Nanobody mutations against an endolysin

The surface in question is a short, alanine-rich helix near the N-terminus of an endolysin, together with neighbouring loop residues from both ends of the chain. Everything said here about structure and binding comes from computation, not measurement.

Target: MGNRAKLSAAMLALMAAGASAPTLMDQFLDEKEGNSLTAYRDGSQGIWTICRGATRIDGKPVTQGMKLTKAKCDQVNAIERDKALAWVDRNIHVPLTPPQKVGIASFCPYNIGPGKCFPSTFYQRINAGDRKGACEAIRWWIKDGGKDCRVRSNNCYGQVTRRDQESALTCWGIDQ

Starting nanobody: EVQLVESGGGLVQAGGSLRLSCVASGITISDDIMAWYRQPPGNERDWVATIYEDVTVYADSVKGRFTVSRDNAKNTLYLQMNSLEPEDTATYYCWDYDNDIWGQGTLVTVSS

In silico complex, binder last:
Amino acid sequence: MGNRAKLSAAMLALMAAGASAPTLMDQFLDEKEGNSLTAYRDGSQGIWTICRGATRIDGKPVTQGMKLTKAKCDQVNAIERDKALAWVDRNIHVPLTPPQKVGIASFCPYNIGPGKCFPSTFYQRINAGDRKGACEAIRWWIKDGGKDCRVRSNNCYGQVTRRDQESALTCWGIDQ
Amino acid sequence: EVQLVESGGGLVQAGGSLRLSCVASGITISDDIMAWYRQPPGNERDWVATIYEDVTVYADSVKGRFTVSRDNAKNTLYLQMNSLEPEDTATYYCWDYDNDIWGQGTLVTVSS
């Protein structure tokens, strides 16, 4: 009950329906990353981006004016989604349900990256079986460029929200 | 007594429509995740649709043909089934995810 308020109605409905990890991952990443059929600039670096944040399509850089079909973006998005889920399968050594896989896959390999995840307290705790402690450790990752995202004027509160949601997914169904 | 009671099932020709109802008593379902499942003869129970707040999600096999809705004032969940096919023949159940309560089911038979 307590973590239910952190997740969207769409996520909760899919989770209640017993949706697979790939289906849940697609819904969650669309909510957090967006999904555009037309190239746009990532505001921080000016890099051309398309679909769910891809910067390369078929080995070639995304360029201004590029448009893709929904089917092509689904294909591109599925590759990155499946890489993240496979990383979880290989590196997280405790049993996971589909919501739990999605929380970890979004947080670790997809968002902060394996390089930051492997040395993290989260990674140590989850593989030691300390699920509640691992979920708390996810919520510590709330800085952007050294700025505390809990401070509204820093314009990154969405990262606090995302960490809360990833934490809620990672511990979903664990008795509270 | 807490219960969910489905109604509206029956025999219908392919291409026809039916509206199923699920009336809840002893609980209020307005804030609950509610779902429809179906069990074809001799098969396992399959998910059909889920509703939570104003969000609905559907199994691929029924998208575009079925619509789940609810009337909170009547404490009732609905399933509007259009363009019915013989493969839709099943006993239909409503389920309250939050309370883990199932209805008794209502039989839908779709003839060719």
């Amino acid at each position: 009950m307590g973590n239910r308020a952190k997740l969207s109605a769409a996520m909760l409905a899919l989770m209640a329906a017993g949706a697979s990890a790939p289906t849940l991952m697609d819904q969650f990443l669309d909510e957090k990353e967006g999904n555009s059929l037309t190239a746009y600039r990532d505001g921080s670096q000016g890099i051309w981006t398309i679909c769910r944040g891809a910067t390369r399509i078929d080995g070639k850089p995304v360029t201004q004016g590029m448009k893709l079909t929904k089917a092509k973006c689904d294909q591109v998005n599925a590759i990155e989604r499946d890489k993240a889920l496979a990383w979880v399968d290989r590196n997280i050594h405790v049993p996971l349900t589909p919501p739990q896989k999605v929380g970890i896959a979004s947080f670790c390999p997809y968002n902060i990256g394996p390089g930051k995840c492997f040395p993290s307290t989260f990674y140590q705790r989850i593989n030691a079986g300390d699920r509640k402690g691992a979920c708390e450790a996810i919520r510590w990752w709330i800085k952007d460029g050294g700025k505390d995202c809990r401070v509204r004027s820093n314009n990154c509160y969405g990262q606090v929200t995302r960490r809360d949601q990833e934490s809620a997914l990672t511990c979903w169904g664990i008795d509270q | 007594e807490v219960q969910l009671v489905e109604s509206g099932g029956g025999l219908v020709q392919a291409g026809g429509s039916l509206r199923l109802s699920c009336v809840a008593s002893g609980i209020t379902i307005s804030d609950d995740i509610m779902a429809w499942y179906r069990q074809p003869p001799g098969n396992e129970r399959d998910w059909v649709a889920t509703i939570y707040e104003d969000v609905t999600v559907y199994a691929d096999s029924v998208k575009g043909r079925f619509t789940v809705s609810r009337d909170n004032a009547k404490n009732t969940l609905y399933l509007q089934m259009n363009s019915l096919e013989p493969e839709d023949t099943a006993t239909y159940y409503c389920w309250d995810y939050d309370n883990d309560i199932w209805g008794q089911g209502t039989l839908v038979t779709v003839s060719s």

Numbering is sequential along each chain, not by an antibody scheme. All mutations are in the nanobody, and each variant is compared with the parent, the best design so far. The starting design is the first parent, and it has no reliable modelled position on the target.

The first variant changes Thr50 to Phe and Tyr52 to Val in CDR2, with Tyr97 to Met and Asp98 to Glu in CDR3. Its predicted effect is to reduce binding. Moving the aromatic bulk within CDR2 leaves the placement uncertain, so no contacts explain the decline.

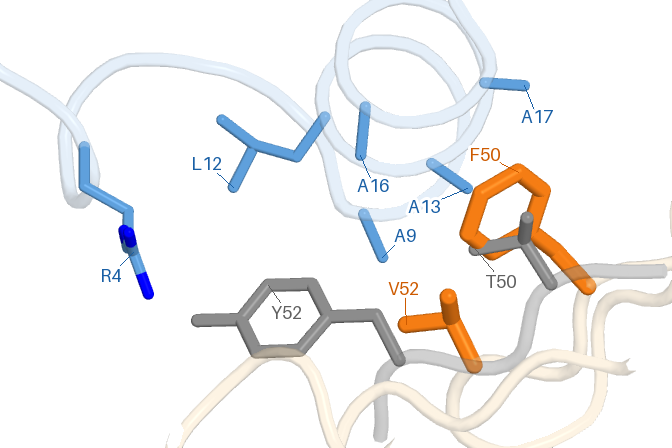
Tyr52 to Val and Thr50 to Phe near target Ala9, Leu12 and Ala13, with old side chains gray, new ones orange and target residues blue. In every panel, a dashed line is a polar contact in that particular model; a bond that most other predictions lack is treated as absent in the text.

Asp31 to Leu and Asp32 to Asn in CDR1, with Tyr97 to Phe and Asp98 to Glu: a worse predicted binder. CDR1 sheds negative charge, but the nanobody still finds no settled position.

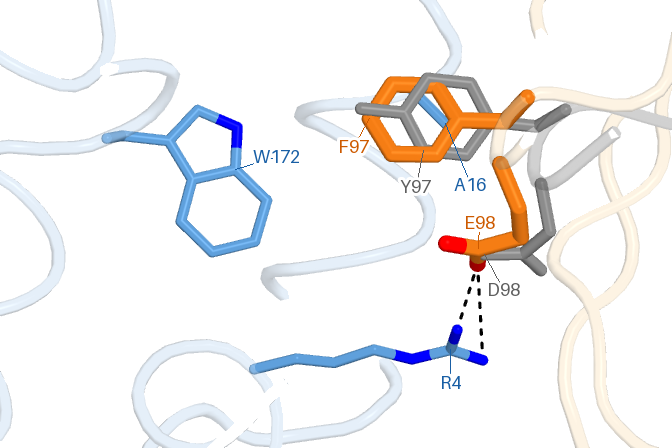
Tyr97 to Phe and Asp98 to Glu with target Arg4, Ala16 and Trp172.

With Ile33 to Tyr in CDR1, Glu53 to Lys and Val57 to Phe in CDR2, and Tyr97 to Gln, predicted recognition is poorer. The new rings and reversed charge yield no dependable interface.

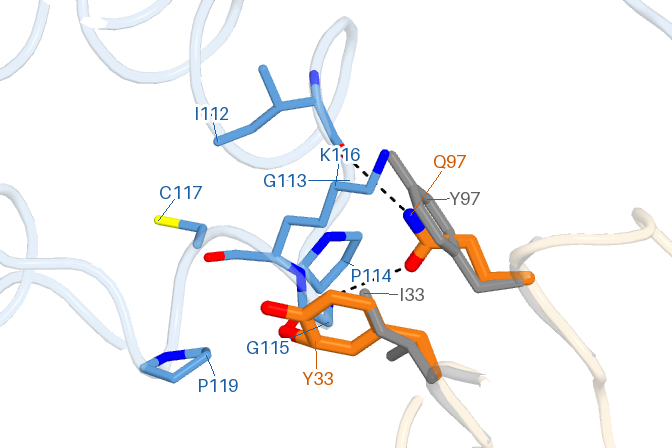
Ile33 to Tyr and Tyr97 to Gln near target Ile112 to Lys116, with the parent overlaid on the variant's pose.

Glu53 to Phe with Asp98 to Glu produces looser predicted binding. Exchanging an acid for a ring in CDR2 and lengthening one in CDR3 leaves the docking unresolved.

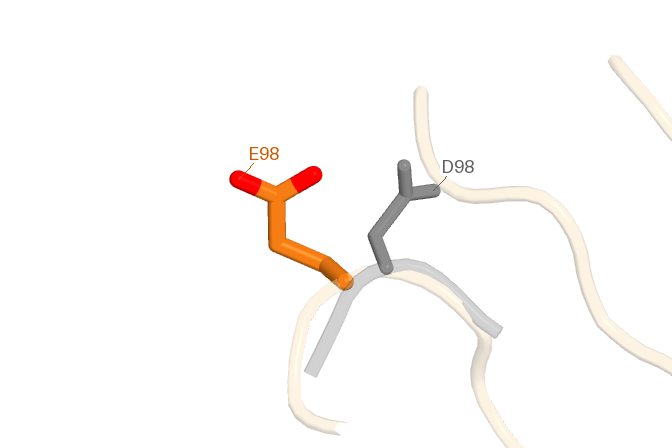
Asp98 to Glu, with the parent overlaid on the variant's pose and no target residue close enough to draw.

Combining Asp32 to Ile, Tyr52 to Phe, Val57 to Leu and Asp98 to Asn is expected to reduce binding. The loops become less polar, but there are again no trustworthy contacts to interpret.

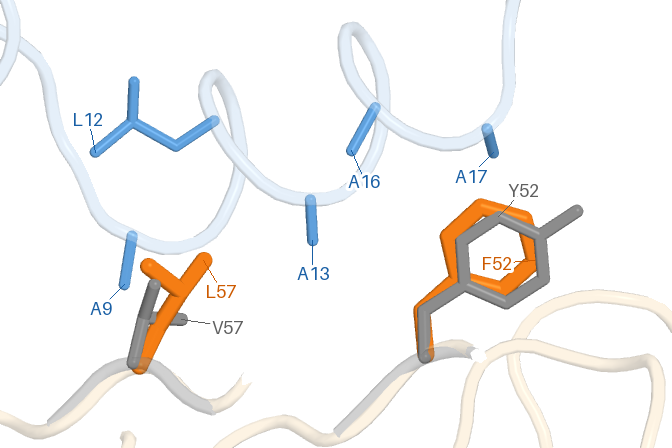
Tyr52 to Phe and Val57 to Leu near target Ala9, Ala13 and Ala17, with the parent overlaid on the variant's pose.

Ile33 to Val with Asp98 to Ser: a worse binder in the model. Both side chains shrink, and the placement stays in doubt.

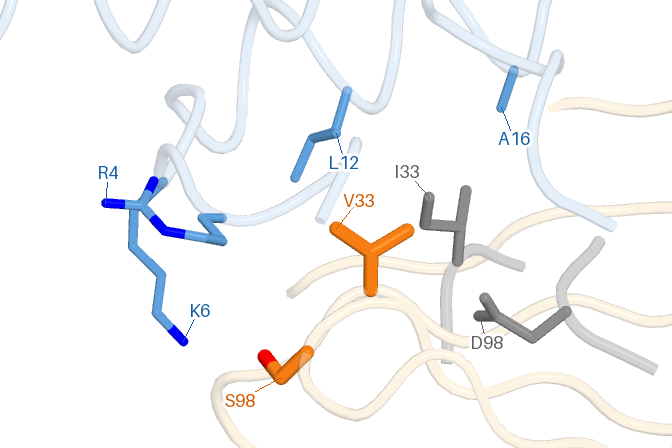
Ile33 to Val and Asp98 to Ser with target Arg4, Leu12 and Ala16.

With Asp32 to Glu, Tyr52 to Asn and Val55 to Gln, computed recognition is poorer. A more polar CDR2 does not define an interface either, and the starting design remains the parent.

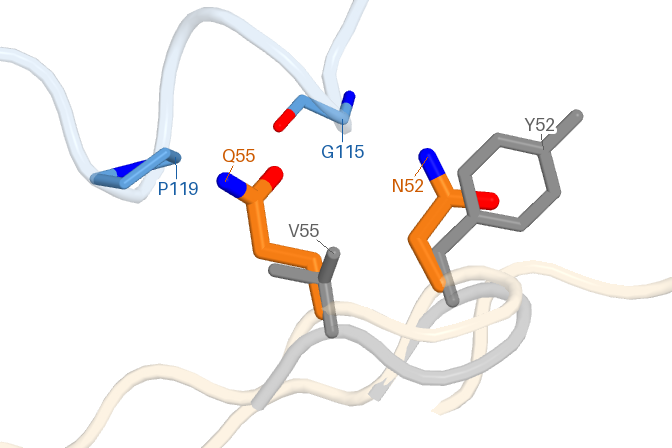
Tyr52 to Asn and Val55 to Gln near target Gly115 and Pro119, with the parent overlaid on the variant's pose.

Val57 to Ile in CDR2 with Asp100 to Asn in CDR3 produces tighter predicted binding. The nanobody now settles on the helix, with Ile57 against target Ala13 and Leu14. Its extra carbon plausibly helps cover this nonpolar patch. Asn100 makes no consistent contact, although the loss of its charge could also matter. This variant becomes the parent.

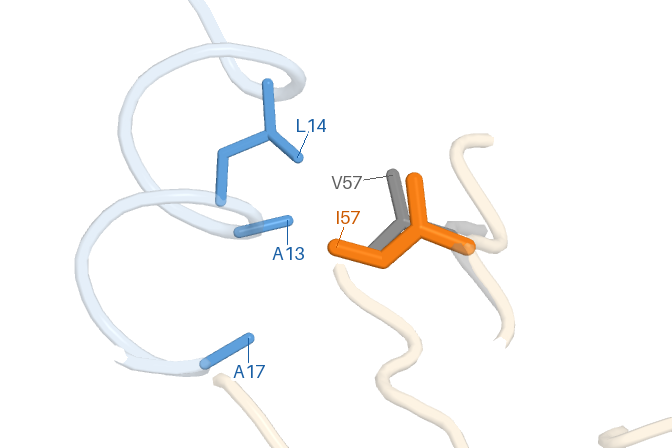
Val57 to Ile with target Ala13, Leu14 and Ala17.

Together, Asp32 to Tyr, Ile33 to Val, Thr50 to Ala and Thr56 to Ile improve predicted binding greatly. Ile33 lies against target Arg4, Leu12 and Ala16, whereas Val33 keeps only Leu12. Ala50 meets target Ala13 as the threonine does. Residue 32 only grazes target Arg4 in either form, and residue 56 makes no lasting contact.

The gains appear elsewhere. Framework Tyr37 forms a hydrogen bond to the backbone of target Ala16, and Tyr97 gains contact with target Met15 and a hydrogen bond to Trp172, while Glu53 leaves target Ala9. Smaller side chains at 33 and 50 may let the helix sit closer, but no mutation is tested alone. All four carry forward.

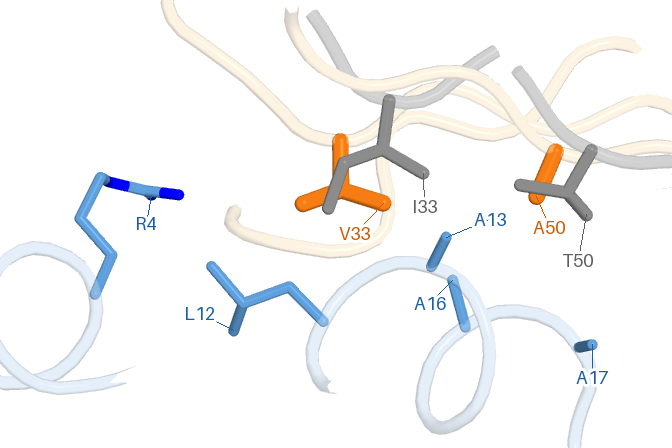
Ile33 to Val and Thr50 to Ala with target Arg4, Leu12, Ala13 and Ala16.

Ala50 to Glu with Asp98 to Ile: a much worse predicted binder. In the parent, Ala50 touches target Ala13 and Asp98 forms a salt bridge with target Arg4. The variant has no reliable placement. Pressing a charge against the nonpolar helix or removing the arginine's partner could each account for that.

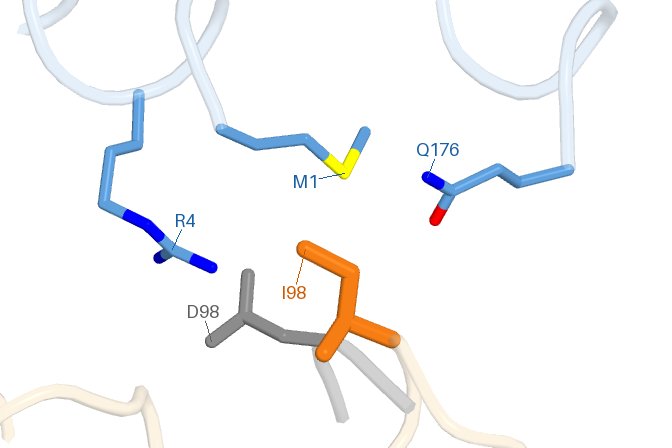
Asp98 to Ile near target Met1, Arg4 and Gln176, with the variant overlaid on the parent's pose.

With Asp31 to Glu, Tyr32 to Asn, Ala50 to Thr and Tyr97 to Phe, predicted recognition is poorer. Glu31 gains a backbone hydrogen bond with target Arg4, and the contacts at 32 and 50 are unchanged. Phe97 rests on target Met15, Ala16 and Trp172 but lacks the hydroxyl that bonds to Trp172, a plausible cost. The parent stands.

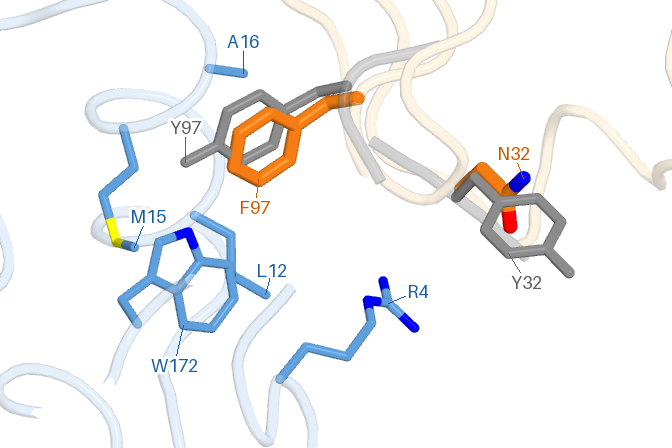
Tyr97 to Phe and Tyr32 to Asn with target Arg4, Met15, Ala16 and Trp172.

Thr28 to Ile with Asp31 to Glu, both in CDR1, produces about equivalent predicted binding. Residue 28 has no regular contact in either form. Glu31 again makes its backbone bond with target Arg4, and Tyr97 leans on target Trp172, without evident benefit. Neither mutation is kept, but Glu31 now looks an unlikely cause of the preceding decline.

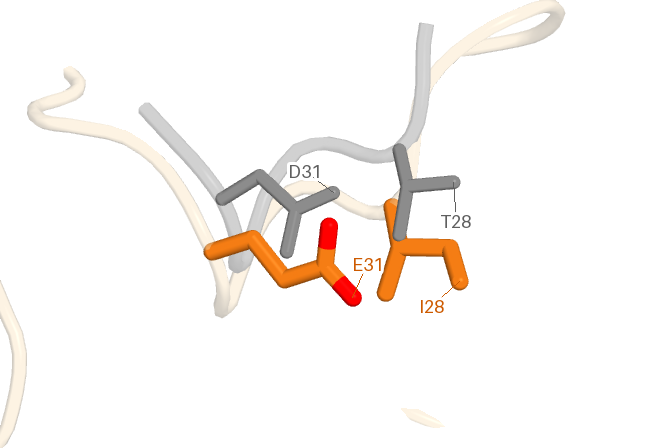
Asp31 to Glu and Thr28 to Ile, with no target residue close enough to draw.

The combination of Ile29 to Leu in CDR1, Asp31 to Glu and Tyr52 to Ser is expected to improve binding. Tyr52 spreads over target Arg4, Ala9 and Leu12, whereas Ser52 fits against Ala9 and Ala13 and hydrogen bonds to the Ala9 backbone. Glu53 returns to target Ala9, and Tyr97 presses against target Trp172. Asp98 gains a backbone hydrogen bond with target Gln176 and loses its packing against Arg4, though the salt bridge stays.

Leu29 makes no persistent contact, and Glu31 repeats a bond that brought no gain before. Ser52 is therefore the likeliest contributor, though it is not isolated. This variant becomes the parent.

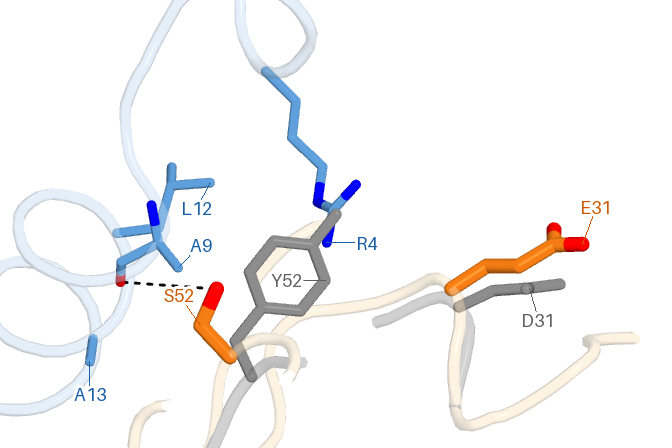
Tyr52 to Ser and Asp31 to Glu with target Arg4, Ala9, Leu12 and Ala13.

Tyr32 to Asn, Ser52 to Tyr, Ile57 to Leu and Tyr97 to Phe: a far worse predicted binder. Tyr52 hydrogen bonds to target Arg4, but the bonds to the target's Ala9 backbone, Trp172 and Gln176 disappear. Ala50 and Glu53 also lose touch with the helix, suggesting that the ring holds CDR2 away. Asn32 and Leu57 keep their predecessors' contacts.

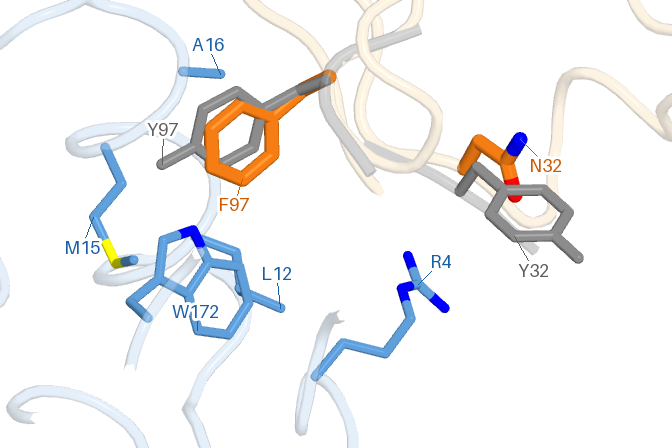
Tyr97 to Phe and Tyr32 to Asn with target Arg4, Leu12, Met15 and Trp172.

With Tyr32 to Asp, Val33 to Ile and Asp54 to Gly in CDR2, modelled recognition is much poorer. Ile33 reaches target Arg4 as well as Leu12, and Asp98 loses its bond with target Gln176. Residue 32 still only brushes Arg4, and residue 54 has no stable contact. Crowding at 33 or a more flexible CDR2 may contribute, but the contacts do not explain so large a drop.

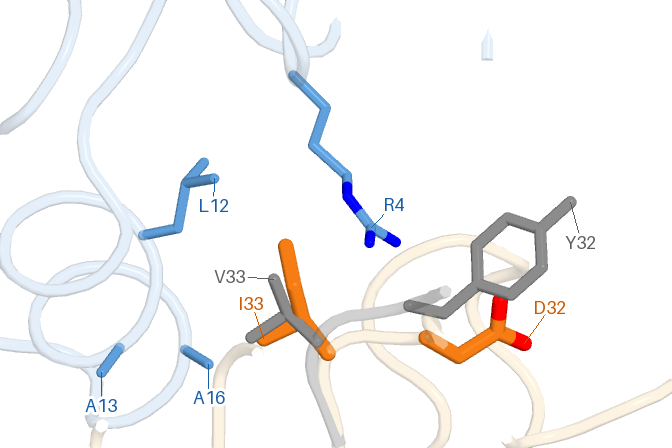
Val33 to Ile and Tyr32 to Asp with target Arg4, Leu12, Ala13 and Ala16.

Ser52 to Tyr with Tyr97 to Phe produces looser predicted binding. The hydrogen bonds to the target's Ala9 backbone, Trp172 and Gln176 go again, as does the Glu53 contact, and ring packing apparently cannot replace them. The decline is smaller than when Asn32 and Leu57 accompany this pair, so at least one of those probably adds a cost.

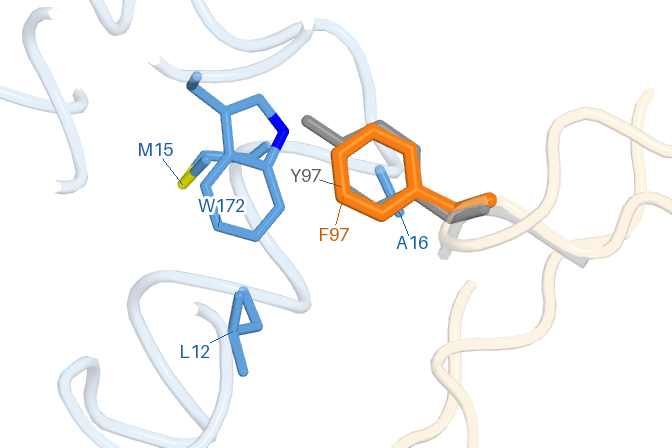
Tyr97 to Phe with target Leu12, Met15, Ala16 and Trp172.

Changing Glu31 to Asn, Ala50 to Gly, Ser52 to Phe and Asn100 to Arg sharply reduces predicted binding, and the nanobody loses its defined position. Gly50 removes the methyl that meets target Ala13, and Phe52 cannot make the serine's hydrogen bond. Arg100 adds positive charge where the parent only skims target Gln176. Their effects cannot be separated.

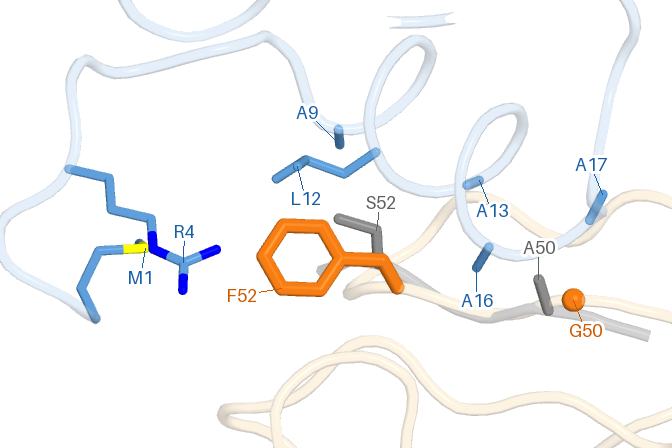
Ser52 to Phe and Ala50 to Gly with target Arg4, Ala9, Leu12 and Ala13.

The best design overall is the parent that introduces Ser52, and it is predicted to bind far better than the start, with a confidently modelled interface. It carries Leu29, Glu31, Tyr32, Val33, Ala50, Ser52, Ile56, Ile57 and Asn100.

Final nanobody: EVQLVESGGGLVQAGGSLRLSCVASGITLSEYVMAWYRQPPGNERDWVAAISEDVIIYADSVKGRFTVSRDNAKNTLYLQMNSLEPEDTATYYCWDYDNNIWGQGTLVTVSS

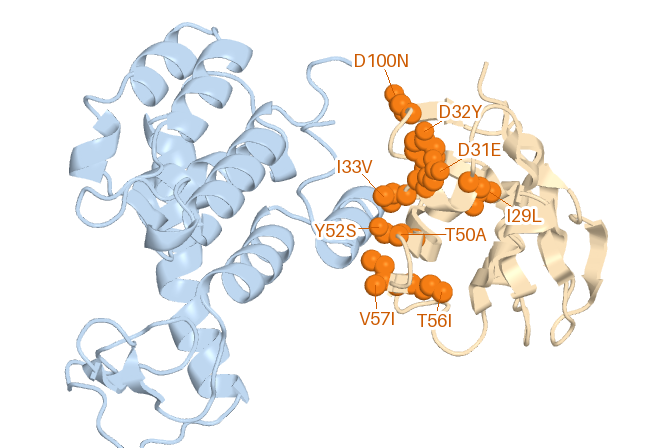
The whole final complex, with the target pale blue, the nanobody pale orange and side chains that differ from the start as orange spheres.

For this target, the predictions favor compact side chains against the helix: Val33 at target Leu12, Ala50 at Ala13, and Ser52 bonding to the Ala9 backbone. Nonpolar Ile57 covers target Ala13 and Leu14, while Glu53 and Val55 flank Ala9. In the framework, Trp47 meets target Ala17 and Tyr37 bonds to the Ala16 backbone. In CDR3, they favor Tyr97, with its ring on target Met15 and Ala16 and its hydroxyl toward Trp172, and acidic Asp98, which engages target Arg4 and Gln176. Tyr32 is worth keeping despite its slight contact, since every variant replacing it fares worse.

The predictions argue against a ring at 52, a charge or glycine at 50, a larger side chain at 33, and losing the hydroxyl at 97 or the acid at 98. These preferences all come from combined mutations, so each remains an inference.